Interviewer: The surface this nanobody covers is a patch of strands and loops, edged by helices, on a rhodanese from Aerococcus.

The target sequence is: MNQVTIEEFYDIVKADGSVNILDVRPRELYEEGHVPGAVHFPLSEIEDHLDDLDKDQVYYVICHDGKGSKKGTEILDKNGFNAINVEKGVPDYPGELEK

The starting binder is: QVQLVESGGGLVQTGGSLRLSCAASGRTDDLGWMGWFRQAPGKEREFVSSINKRGNFRFYANSVKGRFTISRDNAKNTVYLQMNSLKAEDTAVYYCAAKDNGILRIRTPDEYDYWGQGTQVTVSS

Here is the predicted structure of the unmutated complex.
Amino acid sequence: MNQVTIEEFYDIVKADGSVNILDVRPRELYEEGHVPGAVHFPLSEIEDHLDDLDKDQVYYVICHDGKGSKKGTEILDKNGFNAINVEKGVPDYPGELEK
Amino acid sequence: QVQLVESGGGLVQTGGSLRLSCAASGRTDDLGWMGWFRQAPGKEREFVSSINKRGNFRFYANSVKGRFTISRDNAKNTVYLQMNSLKAEDTAVYYCAAKDNGILRIRTPDEYDYWGQGTQVTVSS
Repeated sequence: MNQVTIEEFYDIVKADGSVNILDVRPRELYEEGHVPGAVHFPLSEIEDHLDDLDKDQVYYVICHDGKGSKKGTEILDKNGFNAINVEKGVPDYPGELEK
Repeated sequence: QVQLVESGGGLVQTGGSLRLSCAASGRTDDLGWMGWFRQAPGKEREFVSSINKRGNFRFYANSVKGRFTISRDNAKNTVYLQMNSLKAEDTAVYYCAAKDNGILRIRTPDEYDYWGQGTQVTVSS
């Protein structure tokens, strides 16, 4: 499984604001604040909507505490997608969030 | 409500290029995804491309990857589809579509809340 620390992730987002970020938290947490440019892709729906993802793209997977994003990354890996788990989660993100 | 108006369609020869525009008006601040579908005579409306609000997620149907580029100008509330290396198979009515939320369910027409009237693209040899 490919992983990055939350600090490495922050540096990546700062350097390239167009990176693909999947936020797998419940919708309410996403709406309270998320990493700039993150798309809500709830953990419970990943397997039902894999056809909405592109196997040629790299996806950073983030959640609240790193547990859900690890599981989401595993699902994506098993289905042939390029996924990178973000260790820790949105509460530990050092940058500003968007709504 | 939201209204979508497409423009830029027309007649072009194989190998040529067109740029479609979709201007959004009304309550546009909450549009999470905007994109393009197309429908050839006798076929179902099919996904072409979609872009999220921020513009950092851009998706394409396999049949158009490498030839079409979607972009978004939020100051103008307009989404563009640059179509290069056009083929006869690209002949269709192209529809702009938009949805109110940022949920990544973008390839099925039923997921989109608003639709334009369509613009004809015809590719001749």

Numbering is sequential along each chain. How are swaps judged?

Designer: Structures and binding outcomes alike are computed, with nothing measured.

Interviewer: The first trial puts aspartate in place of Asn101, asparagine in place of Gly102 and leucine in place of Ile103. These CDR3 residues only graze the target around Arg27, Val39 and His40. Is the predicted grip firmer?

Designer: Yes, firmer, and all three carry forward. Asp101 has no steady contact, but Asn102 hydrogen-bonds to target Tyr30 and pairs backbones with His40, while Leu103 rests on His40 and Pro42. The loop probably sits better, though no single swap can take credit.

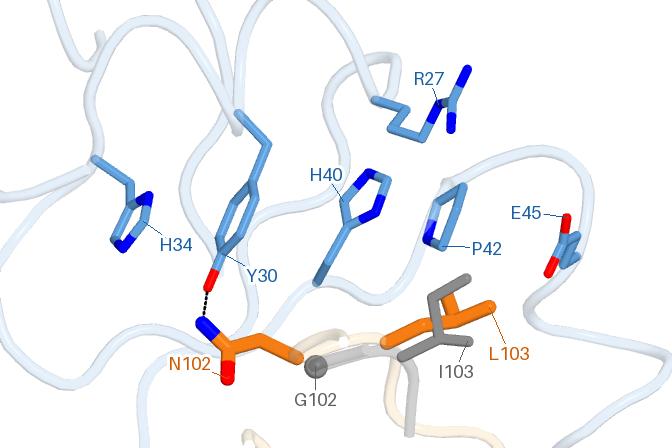
Asparagine in place of Gly102 and leucine in place of Ile103 near target Tyr30, His40 and Pro42, with old side chains gray, new ones orange and target residues blue. These views use one predicted model apiece and draw its polar contacts as dashes; the description keeps to bonds found in a majority of the models.

Interviewer: Next come methionine in place of Trp33, glutamine in place of Arg54 and histidine in place of Leu104. Trp33 touches target Val39, Arg54 salt-bridges to Glu98, and Leu104 contacts Val39, Phe41 and Leu53. A stronger or weaker candidate?

Designer: Far weaker, it seems, with no reliable pose predicted. Losing a charge pair and disturbing hydrophobic packing could both contribute.

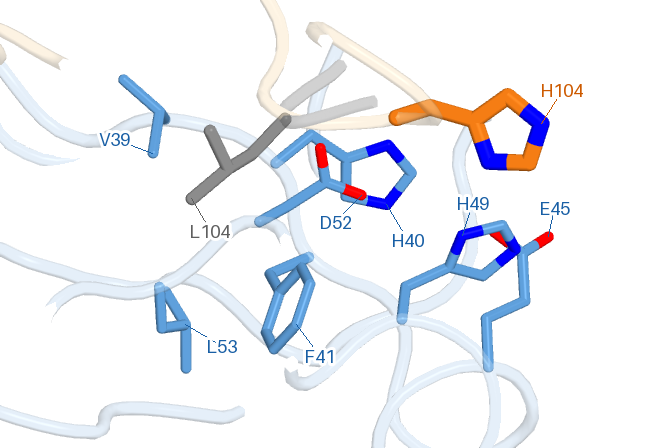
Histidine in place of Leu104, laid onto the earlier pose, near target Val39, Phe41 and Leu53.

Interviewer: CDR2's Asn52 touches target Val39. With tyrosine in place of Asn52, would the complex be more or less stable?

Designer: Much more stable in the model, so it stays. Tyrosine covers target Gly37 and Val39 and hydrogen-bonds to Ala38's backbone. A ring probably fills this space better than a small amide.

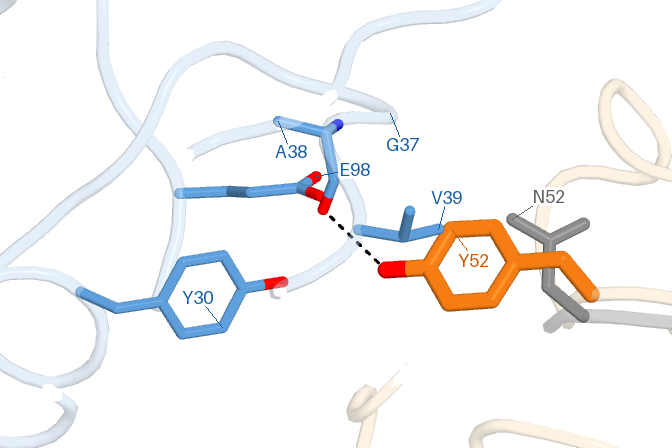
Tyrosine in place of Asn52 beside target Gly37, Ala38 and Val39.

Interviewer: CDR3's Ile106 makes a backbone hydrogen bond to target Asp52. Does leucine in place of Ile106 bind more firmly than the running best?

Designer: No, less firmly, by prediction. The bond survives, while the binder's Leu104 trades target Phe41 for Asp52. The contacts leave the cause uncertain.

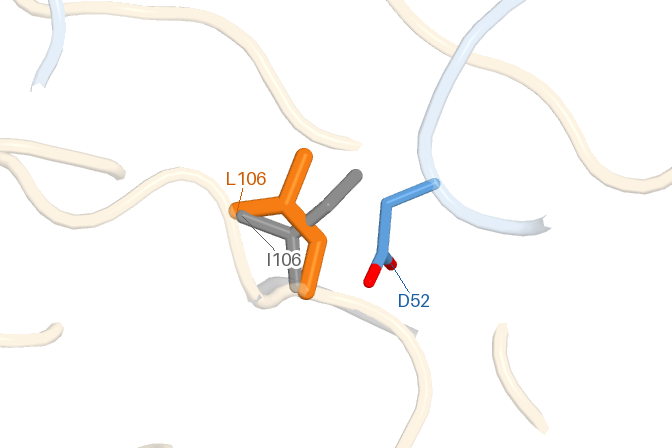
Leucine in place of Ile106 beside target Asp52.

Interviewer: CDR2's Phe57 lies across target Asn20, Ile21, Leu22, Val39 and Tyr59. Would leucine in place of Phe57 make a stronger or weaker candidate?

Designer: Far weaker, the prediction suggests. Of those five, leucine reaches only Asn20 and Val39. This largely hydrophobic patch appears to need a broad ring.

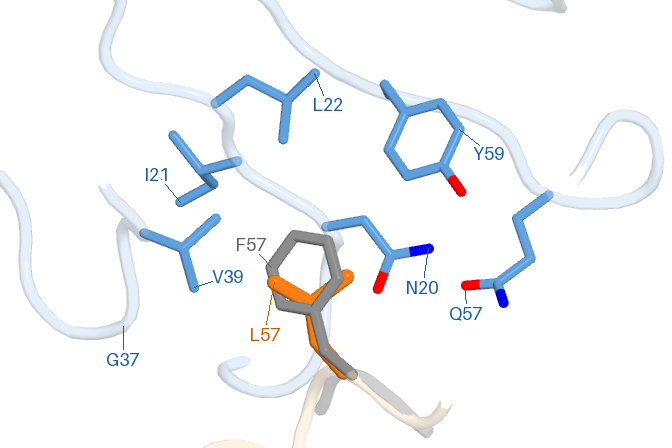
Leucine in place of Phe57 near target Asn20, Leu22, Val39 and Tyr59.

Interviewer: Nearby, Phe59 rests against target Leu53 and Asp54. With tyrosine in place of Phe59, is the complex more or less stable?

Designer: Much less stable, as modelled. It keeps both contacts and adds a hydrogen bond to the target's own Tyr59, so the contacts don't explain the drop.

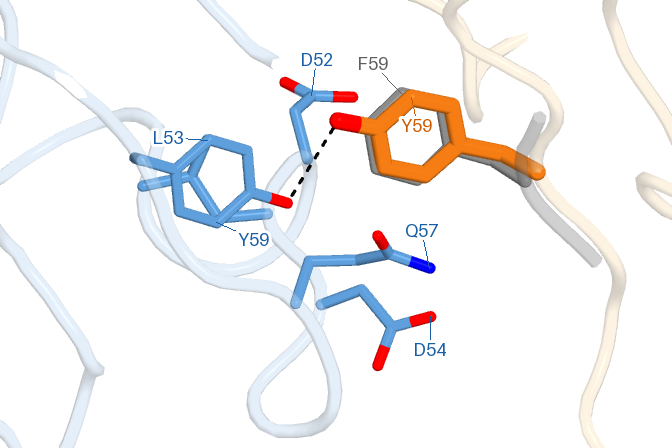
Tyrosine in place of Phe59 near target Leu53, Asp54 and Tyr59.

Interviewer: CDR3's Leu104 sits against target Val39, Phe41 and Leu53, pairing backbones with His40. I'm curious whether phenylalanine in place of Leu104 holds more firmly.

Designer: No, far less firmly in the prediction. The ring also reaches target Leu22 and Asp52, but the binder's Asn56 loses its hydrogen bonds to Val19 and Gly37, and Arg54 leaves Pro36. The bulk may push CDR2 out of position.

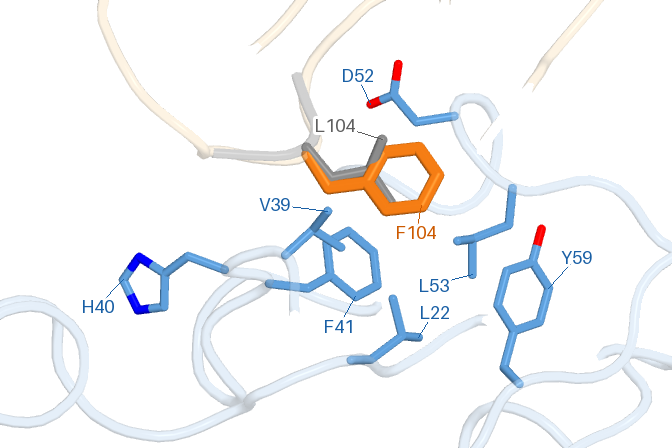
Phenylalanine in place of Leu104 among target Leu22, Val39, Phe41 and Leu53.

Interviewer: Take lysine in place of Tyr52 with isoleucine in place of Phe57. The two rings cover the target's Gly37 loop and the strand around Leu22. Stronger or weaker?

Designer: Far weaker, it seems; the prediction finds no dependable pose. Removing both rings probably strips CDR2 of much of its support.

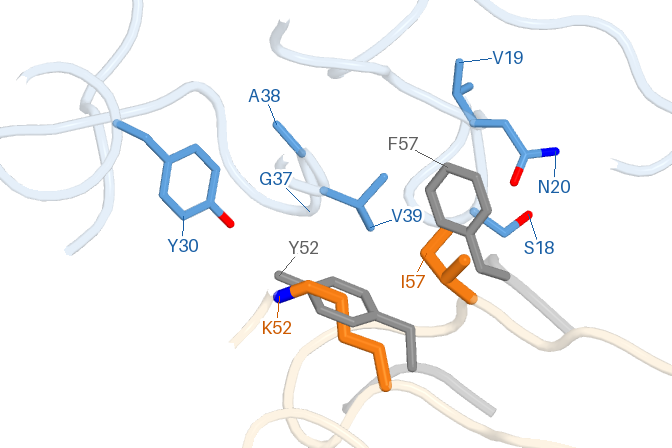
Isoleucine in place of Phe57 and lysine in place of Tyr52 near target Asn20, Gly37 and Val39.

Interviewer: Back to Leu104, against target Val39, Phe41 and Leu53. Would alanine in place of Leu104 make the complex more or less stable?

Designer: Much less stable, as computed. Alanine keeps target Val39 and the His40 backbone bond but misses Phe41 and Leu53. With phenylalanine also faring poorly, this spot seems to suit a medium-sized hydrophobic group.

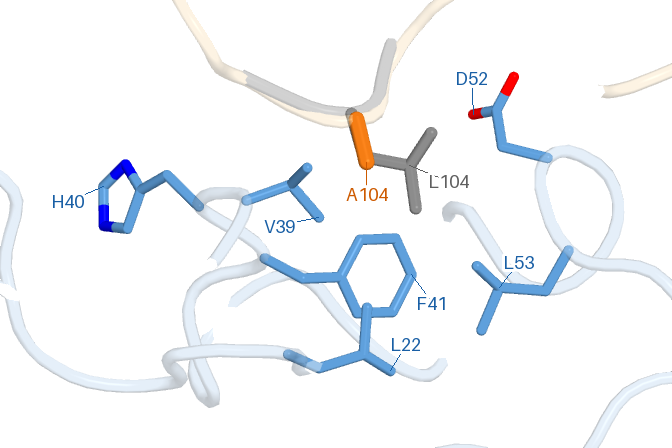
Alanine in place of Leu104 near target Val39, Phe41 and Leu53.

Interviewer: Now serine in place of Asn56 and arginine in place of Leu103. Asn56 bonds to the target backbone at Val19 and Gly37; Leu103 touches His40 and Pro42. Is binding firmer?

Designer: No, it is predicted to be far looser. Serine bonds to target Asn20 instead. Arginine gains a salt bridge with Glu45 but gives up leucine's packing and approaches the positive Arg27. Either swap could be responsible.

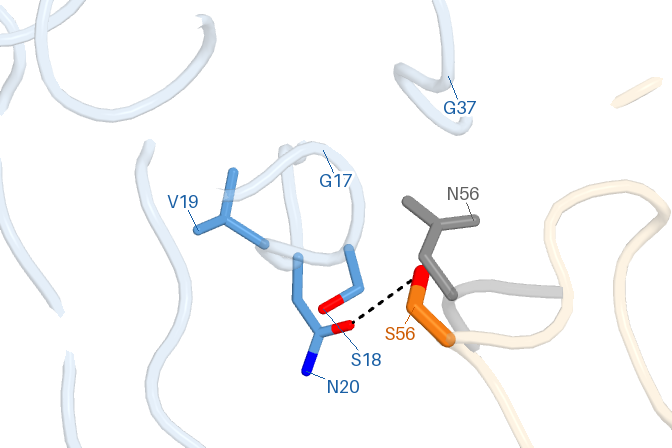
Serine in place of Asn56 near target Val19, Asn20 and Gly37.

Interviewer: What about threonine in place of Ile106, whose backbone bonds to target Asp52? Stronger or weaker?

Designer: Stronger, by prediction, and it joins the running best. The bond persists and the binder's Leu104 shifts just as it does with leucine at 106, so contacts can't explain the difference. Perhaps a small polar group suits the acidic neighbour.

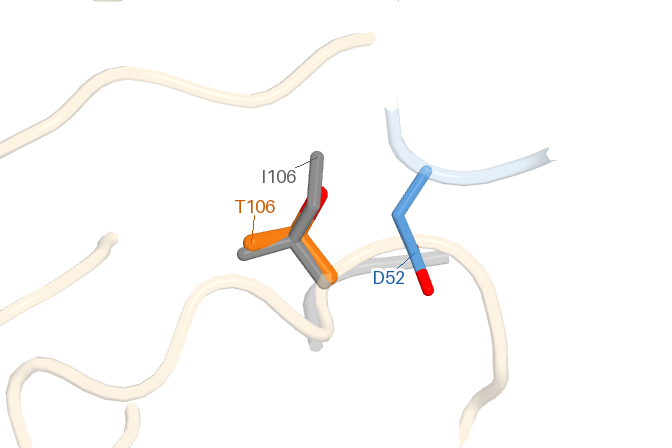
Threonine in place of Ile106 beside target Asp52.

Interviewer: CDR1's Trp33 touches target Val39, while CDR3's Thr108 has no steady contact. With phenylalanine in place of Trp33 and arginine in place of Thr108, is the complex more or less stable?

Designer: More stable in the model, and both carry forward. Phe33 keeps Val39, and Arg108 makes no lasting contact. The binder's Phe57 gains a backbone bond to target Asn20, and Leu104 regains Phe41 while leaving Asp52 and Leu53. The interface may settle better, but neither swap is isolated.

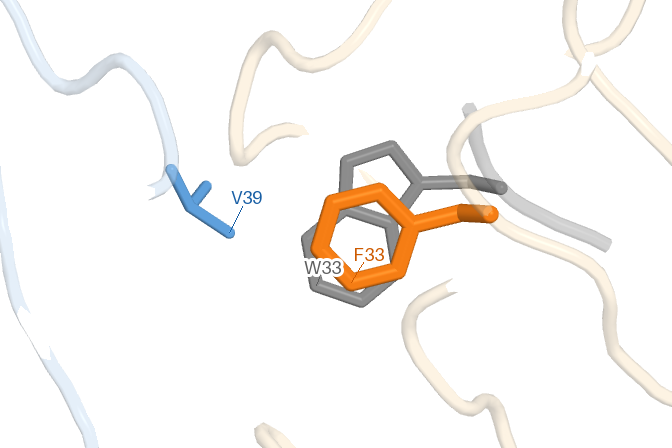
Phenylalanine in place of Trp33 beside target Val39.

Interviewer: Tyr52 covers target Gly37 and Val39 and bonds to Ala38. Does histidine in place of Tyr52 bind more firmly?

Designer: No, about as firmly, by prediction, so tyrosine stays. Histidine keeps only Val39, suggesting that a ring there matters more than the hydrogen bond.

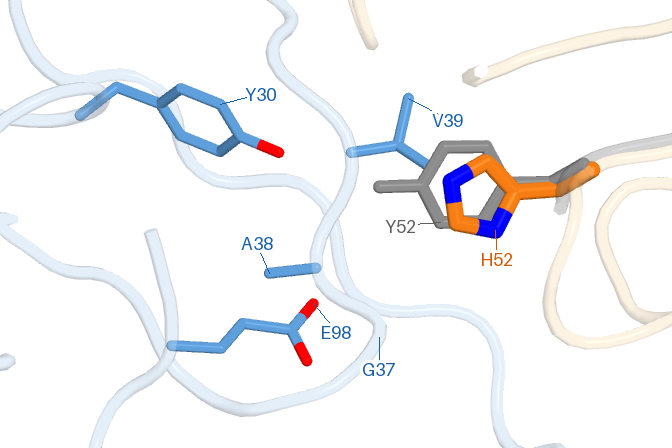
Histidine in place of Tyr52 near target Gly37, Ala38 and Val39.

Interviewer: Consider arginine in place of Tyr52 and isoleucine in place of Phe57, whose rings meet at target Val39. A stronger or weaker candidate?

Designer: Far weaker, as computed. Arginine keeps tyrosine's contacts and adds a salt bridge to target Glu98, but isoleucine touches only Asn20, and the binder's Arg54 and Asn56 lose contacts. Given leucine's result at 57, I suspect that missing ring, though arginine may contribute.

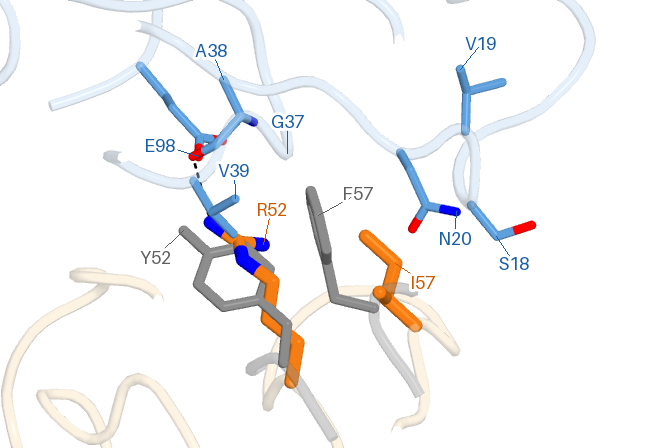
Isoleucine in place of Phe57 and arginine in place of Tyr52 near target Asn20, Val39 and Glu98.

Interviewer: Phe33 touches target Val39, and Thr106 bonds to Asp52. Would glycine in place of Phe33 with glutamate in place of Thr106 be more or less stable?

Designer: Much less stable in the prediction. Glycine loses Val39, and glutamate puts negative charge beside Asp52. Lost packing and repulsion are both plausible causes.

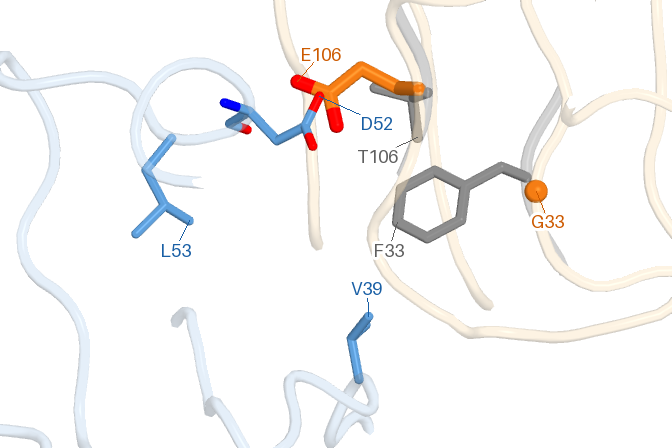
Glutamate in place of Thr106 and glycine in place of Phe33 near target Val39 and Asp52.

Interviewer: CDR2's Arg58 makes a backbone hydrogen bond to target Gln57. Does tyrosine in place of Arg58 tighten the hold?

Designer: No, the modelled hold is looser. That bond remains, but the binder's Phe57 loses its backbone bond to target Asn20, hinting at an indirect shift.

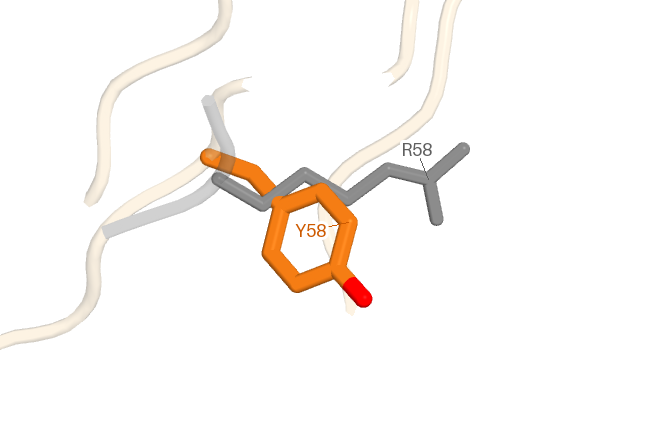
Tyrosine in place of Arg58, with no target residue close enough to draw.

Interviewer: Which design comes out best overall?

Designer: The one carrying Phe33, Tyr52, Asp101, Asn102, Leu103, Thr106 and Arg108. It has a confidently modelled interface and far better predicted binding than the start.

Its sequence is: QVQLVESGGGLVQTGGSLRLSCAASGRTDDLGFMGWFRQAPGKEREFVSSIYKRGNFRFYANSVKGRFTISRDNAKNTVYLQMNSLKAEDTAVYYCAAKDDNLLRTRRPDEYDYWGQGTQVTVSS

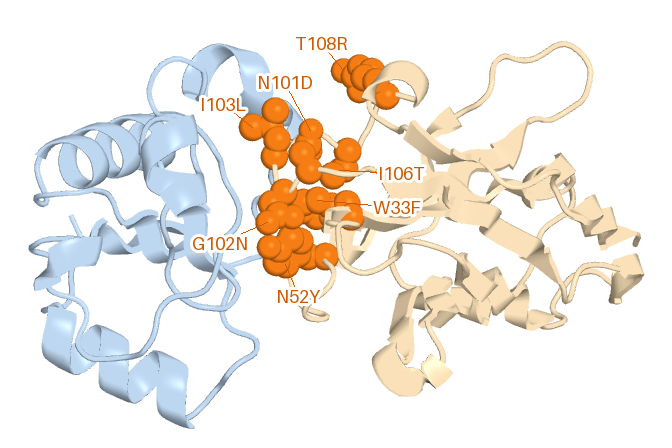
The final complex, with the target pale blue, the binder pale orange and side chains that differ from the start as orange spheres.

Interviewer: So what does this target want from a binder?

Designer: The predictions favor hydrophobic cover around target Val39: phenylalanine at binder position 57, tyrosine or histidine at 52, and leucine at 104. They also prefer phenylalanine at 59, arginine at 58 and threonine at 106.

The best model also has a ring at 33, with Asn102 and Leu103 along target His40 and Asn56 bonding to Val19. Salt bridges line the rim, from the binder's Arg54 to Glu98, Lys65 to Asp54 and Asp56, and Arg105 to Glu45, though none is tested alone.

The predictions argue against removing the ring at 57, enlarging or shrinking 104, adding a hydroxyl at 59 and, less certainly, placing an acid at 106. An extra hydrogen bond or salt bridge is no guarantee of better predicted binding.